# Nanobody recognition of an IclR family transcriptional regulator

The target is an IclR family transcriptional regulator from Gammaproteobacteria, possibly a single domain of the full protein. The site is largely helical, presenting Ser32, Ala35 and a stretch from Ala42 to Gln53, with Arg60 and Trp68 on strands and Asp65 and Asn66 in a loop.

Target sequence: MSETKYLSNQICRVLRLQKVLAGHENTGLTISEIATRLDTTASQILRDLANLQNEGFAERCPWDDNRWRLGAALAQISNRVRLHLDQAQLQLQQDITNYSKVF

Starting nanobody: EVQLQESGGGLVQAGGSLRLSCAASGRTSSIDIMGWFRQAPGKEREFVAEIIIDDGSTYYADSVKGRFTISRDNAKNTVYLQMNSLKPEDTAVYYCAALILRGDFSEYWGQGTQVTVSS

A model of the two together, with the target as the first chain:
Amino acid sequence: MSETKYLSNQICRVLRLQKVLAGHENTGLTISEIATRLDTTASQILRDLANLQNEGFAERCPWDDNRWRLGAALAQISNRVRLHLDQAQLQLQQDITNYSKVF
Amino acid sequence: EVQLQESGGGLVQAGGSLRLSCAASGRTSSIDIMGWFRQAPGKEREFVAEIIIDDGSTYYADSVKGRFTISRDNAKNTVYLQMNSLKPEDTAVYYCAALILRGDFSEYWGQGTQVTVSS
Repeated sequence: MSETKYLSNQICRVLRLQKVLAGHENTGLTISEIATRLDTTASQILRDLANLQNEGFAERCPWDDNRWRLGAALAQISNRVRLHLDQAQLQLQQDITNYSKVF
Repeated sequence: EVQLQESGGGLVQAGGSLRLSCAASGRTSSIDIMGWFRQAPGKEREFVAEIIIDDGSTYYADSVKGRFTISRDNAKNTVYLQMNSLKPEDTAVYYCAALILRGDFSEYWGQGTQVTVSS
């Protein structure tokens, strides 16, 4: 079994926190609910949320200041990837058309 | 700004009890979490207990579960740490902390109170 000394517990927890928030955009989760799901302290979750919030990956819910949800950043990244792949597919189809002519 | 003042530390025999208090003053209405940390000589500061101000949920380090209880006074900006069944390894300076995430993240710390448990 390989050594995992290059993995950061803090980074992994922050990434897992985003997965825990996913699907709760219209309800949100409290700090206590997040801490329970990640099996860690509320103070660690608050610190993780500070970092995610600073980068747009988490936010307090507009209807309940004690609840947290994903910020727009992940969806925006996904939308940019999809747009780029759609553009590449369109260019490929144009090339296929252009090169398919035979004399 | 938040100021924190700990009290209630002292010398106690193993198996005894102490109750620590932490009074918060200043802009206390936006505090998200209050808690206790401790630092023994030559060791890193470690988490002991915390309470979420919103819903009163509490969390404890494994080493103190079942022996320590954190609580909050609703009428005062004060949290308490009831320490029962004290052991020599509980000897440390105990620090109160207040954590606030309102825009920026802020940590406020007390000056600490000494707890010494003799065998």

Residues are numbered sequentially along each chain, not by an antibody scheme. All structures and binding outcomes here are computed, not measured. Each variant is compared with the parent, the best design up to that point.

## 1. Glutamate 50 to tyrosine

Glu50, in CDR2, lies against the target's Thr41, Ala42 and Ser43, hydrogen bonding to the Ala42 and Ser43 backbone and the Ser43 side chain. With tyrosine here, predicted affinity is much lower, and no reliable binding mode emerges. A carboxylate suits the exposed backbone amides at the start of a helix, and a bulky phenol probably cannot replace it.

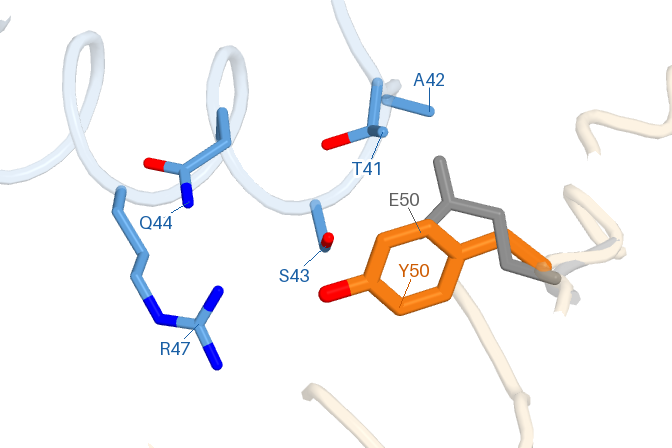
Glutamate 50 to tyrosine, overlaid on the parent's pose near target Thr41, Ala42 and Ser43, with the old side chain gray, the new one orange and target residues blue. Only one of the repeated predictions is pictured each time, with dashes for its possible hydrogen bonds; the text follows the consensus of the predictions, so the two can differ.

## 2. Tyrosine 59 to tryptophan, phenylalanine 105 to glutamate

Tyr59, in CDR2, touches the target's Ala35 and Ala42 and hydrogen bonds to its Ser32 backbone. Phe105, in CDR3, covers target Leu46, Arg47 and Ala50. The pair is predicted to diminish binding, and the variant's placement is uncertain. The larger ring or the charge on a mostly nonpolar patch could be responsible.

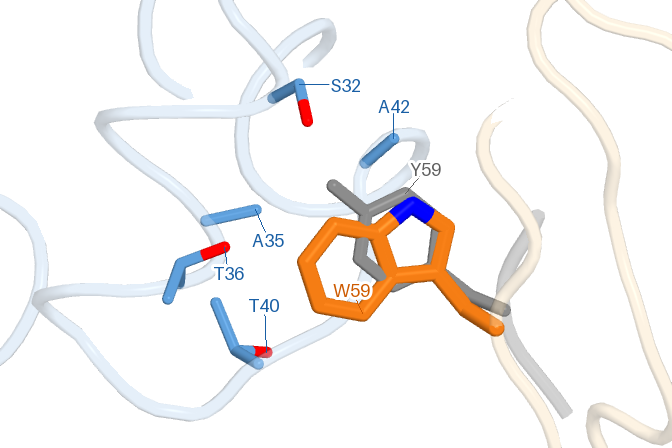
Tyrosine 59 to tryptophan, with target Ser32, Ala35 and Ala42.

## 3. Isoleucine 52 to arginine, leucine 101 to methionine

Ile52, in CDR2, meets the target's Ile31, Ser32 and Ala42. Leu101, in CDR3, nestles among target Leu46, Leu49, Ala50 and Trp68, its backbone hydrogen bonded to Arg60. This variant is a far poorer predicted binder, with no dependable pose. Either substitution might disturb nonpolar packing, and their effects cannot be separated.

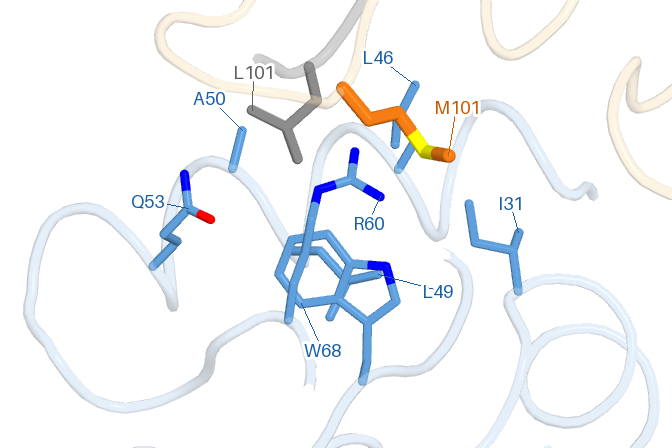
Leucine 101 to methionine, overlaid on the parent's pose among target Leu46, Leu49, Ala50 and Trp68.

## 4. Leucine 101 to arginine

Here only Leu101 changes, within the target's pocket of Leu46, Leu49, Ala50 and Trp68. Arginine is expected to reduce affinity sharply, and the complex cannot be modelled with confidence. Burying a positive charge among nonpolar groups, close to target Arg60, is probably costly.

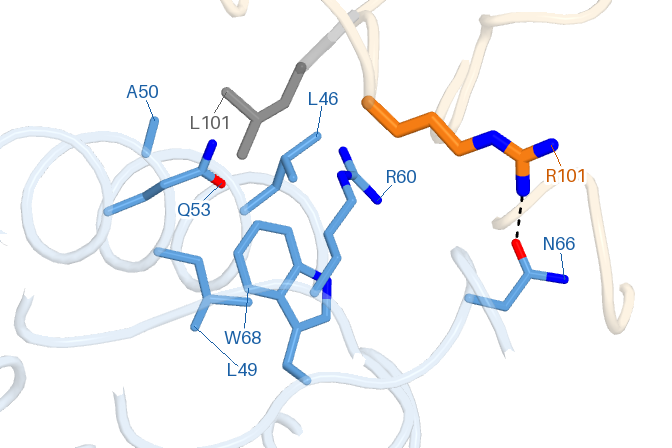
Leucine 101 to arginine, with target Leu46, Leu49, Arg60 and Trp68.

## 5. Aspartate 54 to proline

Asp54, in CDR2, touches the target's Asn66 and hydrogen bonds to it. The proline variant is a better predicted binder and becomes the parent. It keeps the contact without the hydrogen bond, so that bond appears dispensable. Removing a negative charge near target Asp65, or reshaping the loop, may help.

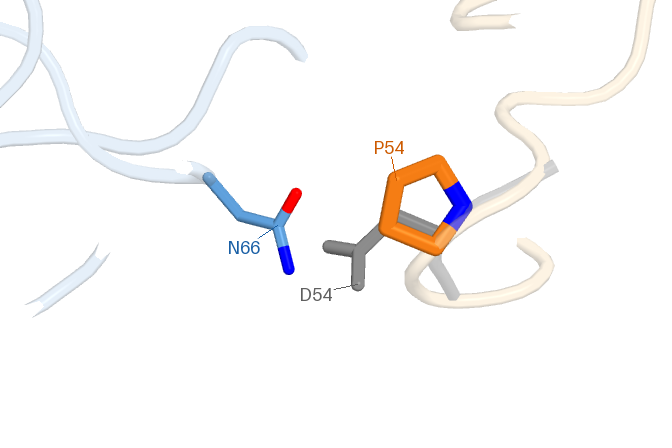
Aspartate 54 to proline, beside target Asn66.

## 6. Serine 57 to threonine

Ser57, in CDR2, hydrogen bonds to the target's Ser32. Threonine leaves predicted affinity essentially unchanged, so serine stays. A packing contact with the same target residue replaces the hydrogen bond, apparently an even trade.

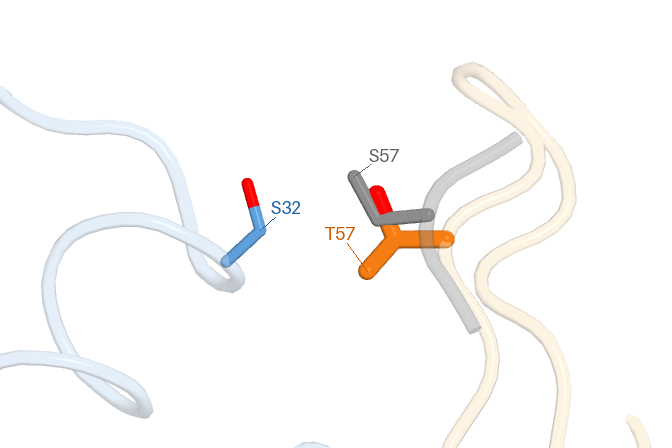
Serine 57 to threonine, beside target Ser32.

## 7. Proline 54 to serine, phenylalanine 105 to leucine

Pro54 rests against the target's Asn66, and Phe105 against its Leu46, Arg47 and Ala50. Together the substitutions are predicted to boost binding, and both are carried forward. Ser54 only grazes Asn66, while Leu105 covers the same residues as the ring did. The binder's Asp55 gains a hydrogen bond to target Ser32, and its Leu99 reaches target Leu46. The loops may settle more closely, though neither substitution can be credited alone.

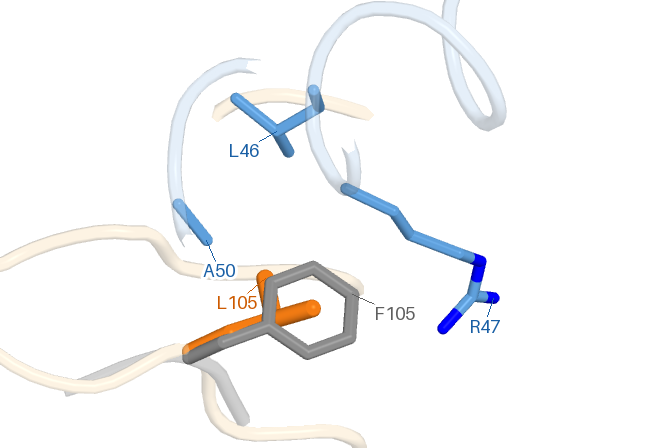
Phenylalanine 105 to leucine, with target Leu46, Arg47 and Ala50.

## 8. Serine 30 to leucine

The binder's Ser30, in CDR1, has no lasting contact with the target. Leucine makes no appreciable difference to predicted binding and is not adopted. It finds no partner either, so its added nonpolar surface presumably goes unused.

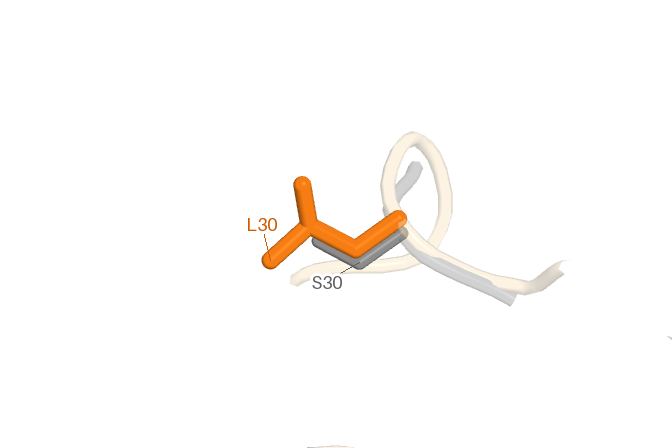
Serine 30 to leucine, with no target residue near enough to draw.

## 9. Arginine 102 to tyrosine

Arg102, in CDR3, forms a salt bridge with the target's Asp65 but also lies near the like charge of its Arg60. Predicted affinity is lower with tyrosine. The new residue makes no persistent contact, suggesting that the salt bridge is lost without adequate compensation.

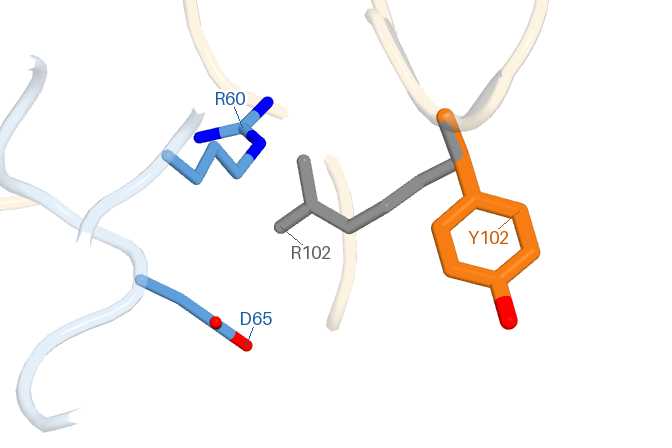
Arginine 102 to tyrosine, with target Arg60 and Asp65.

## 10. Isoleucine 52 to valine

Ile52 sits against the target's Ile31, Ser32 and Ala42. Shortening it to valine is expected to enhance affinity, and this variant is the new parent. Val52 only brushes Ser32 and Ala42, while the binder's Ser57 regains its hydrogen bond to target Ser32. The smaller side chain may leave its neighbours room to approach.

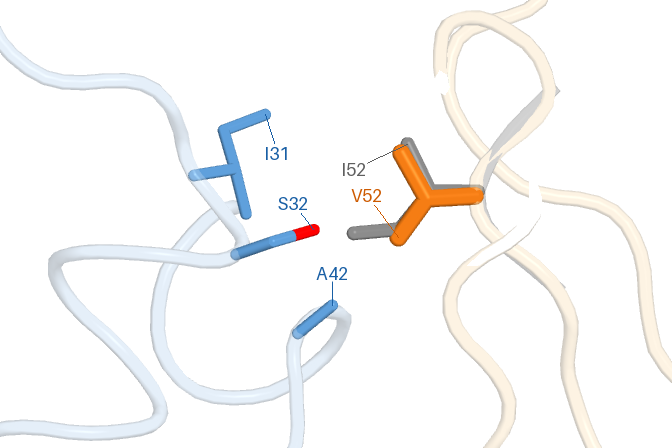
Isoleucine 52 to valine, with target Ile31, Ser32 and Ala42.

## 11. Aspartate 55 to serine

Asp55, in CDR2, hydrogen bonds to the target's Ser32. The serine variant is a poorer predicted binder. The hydrogen bond survives, so the contacts do not explain the loss, although a charged acceptor may be the stronger partner for a hydroxyl.

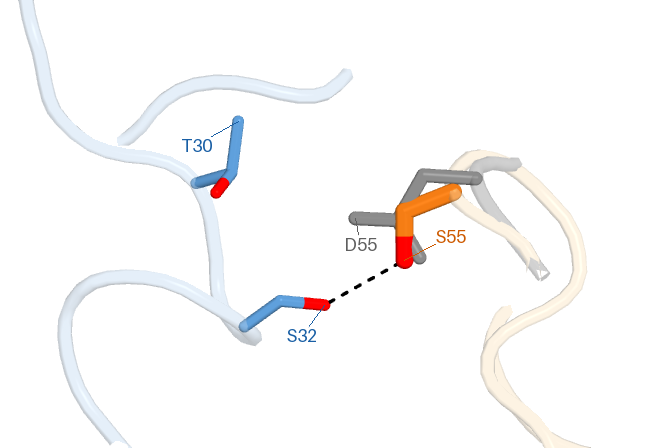
Aspartate 55 to serine, with target Thr30 and Ser32.

## 12. Leucine 101 to isoleucine

Leu101 fills the space between the target's Leu46, Leu49, Ala50 and Trp68. Its isomer is predicted to diminish binding greatly. Ile101 touches the same residues and keeps the backbone hydrogen bond to target Arg60, so the contacts give no explanation. Branching closer to the backbone may strain the loop or fit the pocket less snugly.

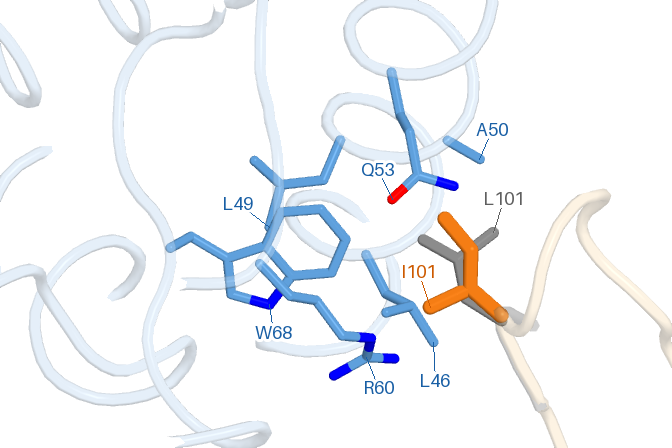
Leucine 101 to isoleucine, among target Leu46, Leu49, Ala50 and Trp68.

## 13. Tyrosine 59 to isoleucine, leucine 101 to valine

In this parent Tyr59 spans the target's Ala35, Thr41 and Ala42, and Leu101 occupies the nonpolar pocket. With both replaced, predicted affinity is far lower. Ile59 loses target Ala35, Val101 loses target Leu49 and Trp68, and the binder's Leu105 leaves target Leu46. Added contacts from the binder's Phe47 and Glu50 around target Thr41 and Ala42 do not compensate. Both replacements may be too short, but their shares of the loss are unknown.

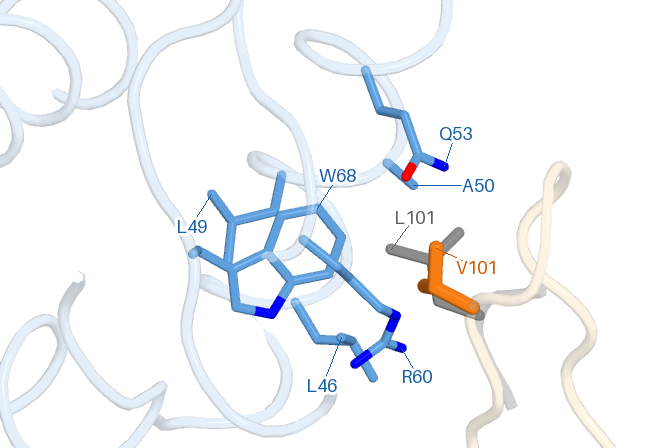
Leucine 101 to valine, with target Leu46, Leu49, Ala50 and Trp68.

## 14. Tyrosine 59 to glutamate

Now Tyr59 alone is replaced, where it covers the target's Ala35, Thr41 and Ala42. Glutamate gives a much poorer predicted binder. It scarcely reaches Thr41 and leaves both alanines, while the binder's Glu50 shifts its packing from target Ser43 to Ala42 and its Phe47 meets target Thr41. This shallow surface seems to suit a flat ring better than a flexible acid.

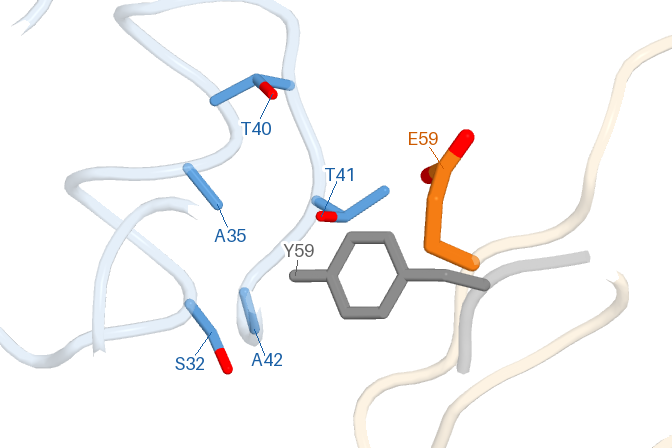
Tyrosine 59 to glutamate, with target Ala35, Thr41 and Ala42.

## 15. Glutamate 50 to proline

Glu50 hydrogen bonds to the target's Ala42 and Ser43. Proline is expected to reduce affinity severely, and no credible pose is found. Like tyrosine, it lacks the carboxylate that appears to anchor the helix end, and it may also distort the binder's own strand.

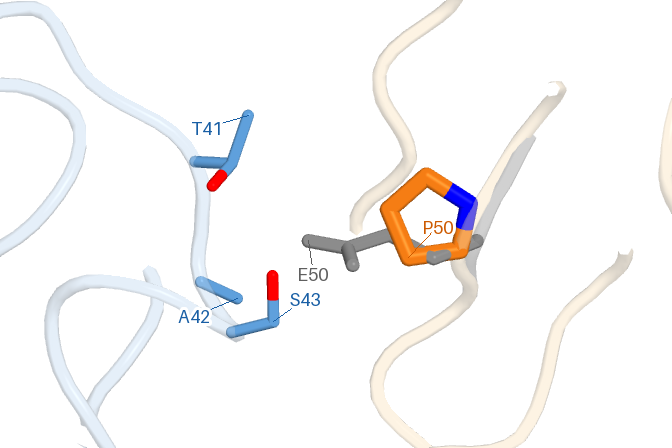
Glutamate 50 to proline, overlaid on the parent's pose near target Thr41, Ala42 and Ser43.

## 16. Leucine 101 to proline

Leu101 combines packing in the target's pocket with a backbone hydrogen bond to its Arg60. Predicted affinity is much lower with proline. That bond remains, but of the pocket residues only Leu46 is still touched. The binder's Gly103 also loses its backbone hydrogen bond to target Gln53, and its Leu105 slips from target Leu46. The short ring probably underfills the pocket and displaces the loop.

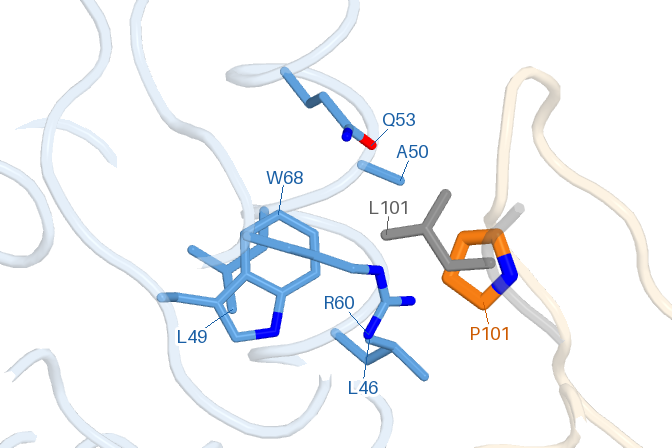
Leucine 101 to proline, with target Leu46, Gln53, Arg60 and Trp68.

## 17. Aspartate 32 to leucine, arginine 102 to valine

The binder's Asp32, in CDR1, touches target Leu46 and forms a salt bridge with target Arg60. Arg102 pairs with target Asp65. The double substitution is predicted to diminish binding. Leu32 keeps only the Leu46 contact, Val102 has no stable partner, and Leu101 loses target Leu49. The missing salt bridges are a plausible cause, although neither is tested separately here.

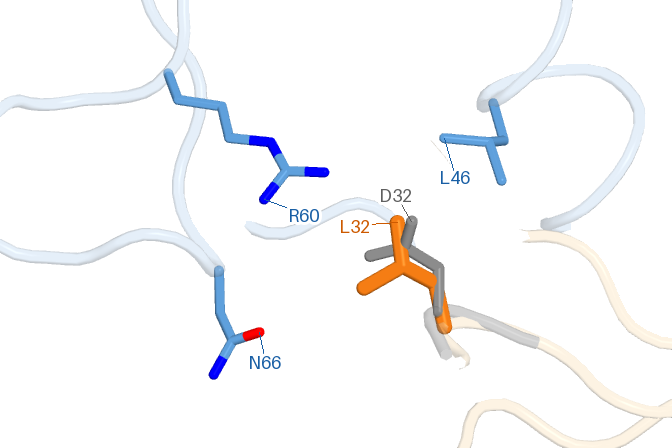
Aspartate 32 to leucine, with target Leu46, Arg60 and Asn66.

## 18. Methionine 34 to valine, glycine 103 to proline

Met34, in CDR1, makes no sustained target contact, while the backbone of Gly103, in CDR3, hydrogen bonds to the target's Gln53. The variant is a comparable predicted binder, and the parent stands. Val34 stays out of contact and Pro103 preserves the bond, suggesting that this part of the loop tolerates a rigid residue.

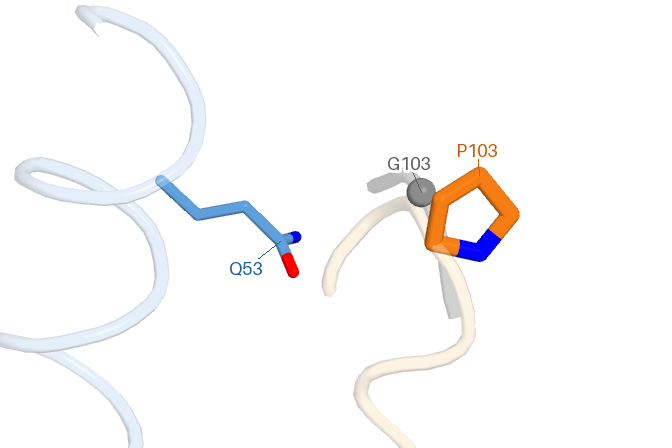
Glycine 103 to proline, beside target Gln53.

## 19. Arginine 102 to glycine

Arg102 lies near the target's Arg60 and pairs with its Asp65. With glycine, predicted affinity is about the same, and arginine is retained. The salt bridge and the like-charge encounter both disappear, and Gly102 forms a backbone hydrogen bond to target Gln53. That bond, absent with tyrosine or valine, may offset the loss.

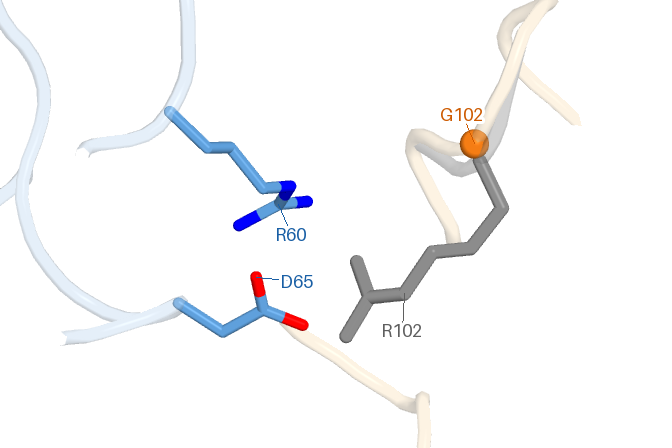
Arginine 102 to glycine, with target Arg60 and Asp65.

## What this target asks of a binder

The best design is variant 10, which differs from the start by isoleucine 52 to valine, aspartate 54 to serine and phenylalanine 105 to leucine. It is a far better predicted binder than the starting nanobody, with a confidently modelled interface.

Final nanobody: EVQLQESGGGLVQAGGSLRLSCAASGRTSSIDIMGWFRQAPGKEREFVAEIVISDGSTYYADSVKGRFTISRDNAKNTVYLQMNSLKPEDTAVYYCAALILRGDLSEYWGQGTQVTVSS

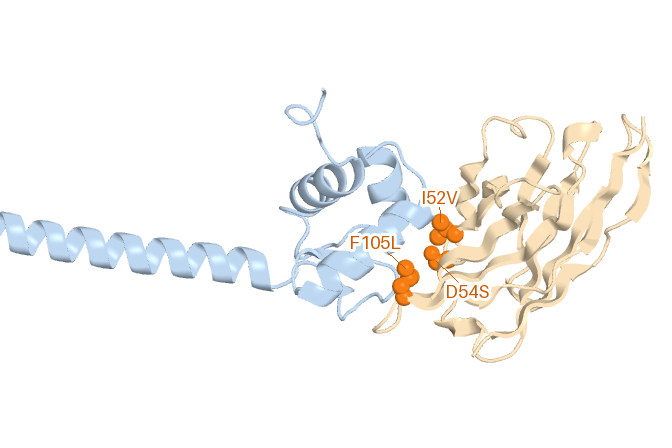
The final complex, with the target pale blue, the binder pale orange and side chains that differ from the start as orange spheres.

The predictions favor leucine at binder position 101 for the target's pocket of Leu46, Leu49, Ala50 and Trp68, where even isoleucine fares badly. They also favor glutamate at 50 to cap the target helix at Ala42 and Ser43, and tyrosine at 59 to cover the surface around target Ala35 and Ala42.

Around these anchors, the favored binder has a compact valine at 52, aspartate at 55 to hydrogen bond with target Ser32, and serine at 54 together with leucine at 105. Its Asp32, Arg102 and Glu107 pair with the target's Arg60, Asp65 and Arg47, although glycine serves about as well at 102 and position 107 is untested. Binder positions 30, 34, 57 and 103 appear to tolerate the changes tried.

The predictions argue against charge or altered shape at 101, removal of the carboxylate at 50 or 55, an acid in place of the ring at 59, and replacements at 102 that give up the salt bridge without making another contact.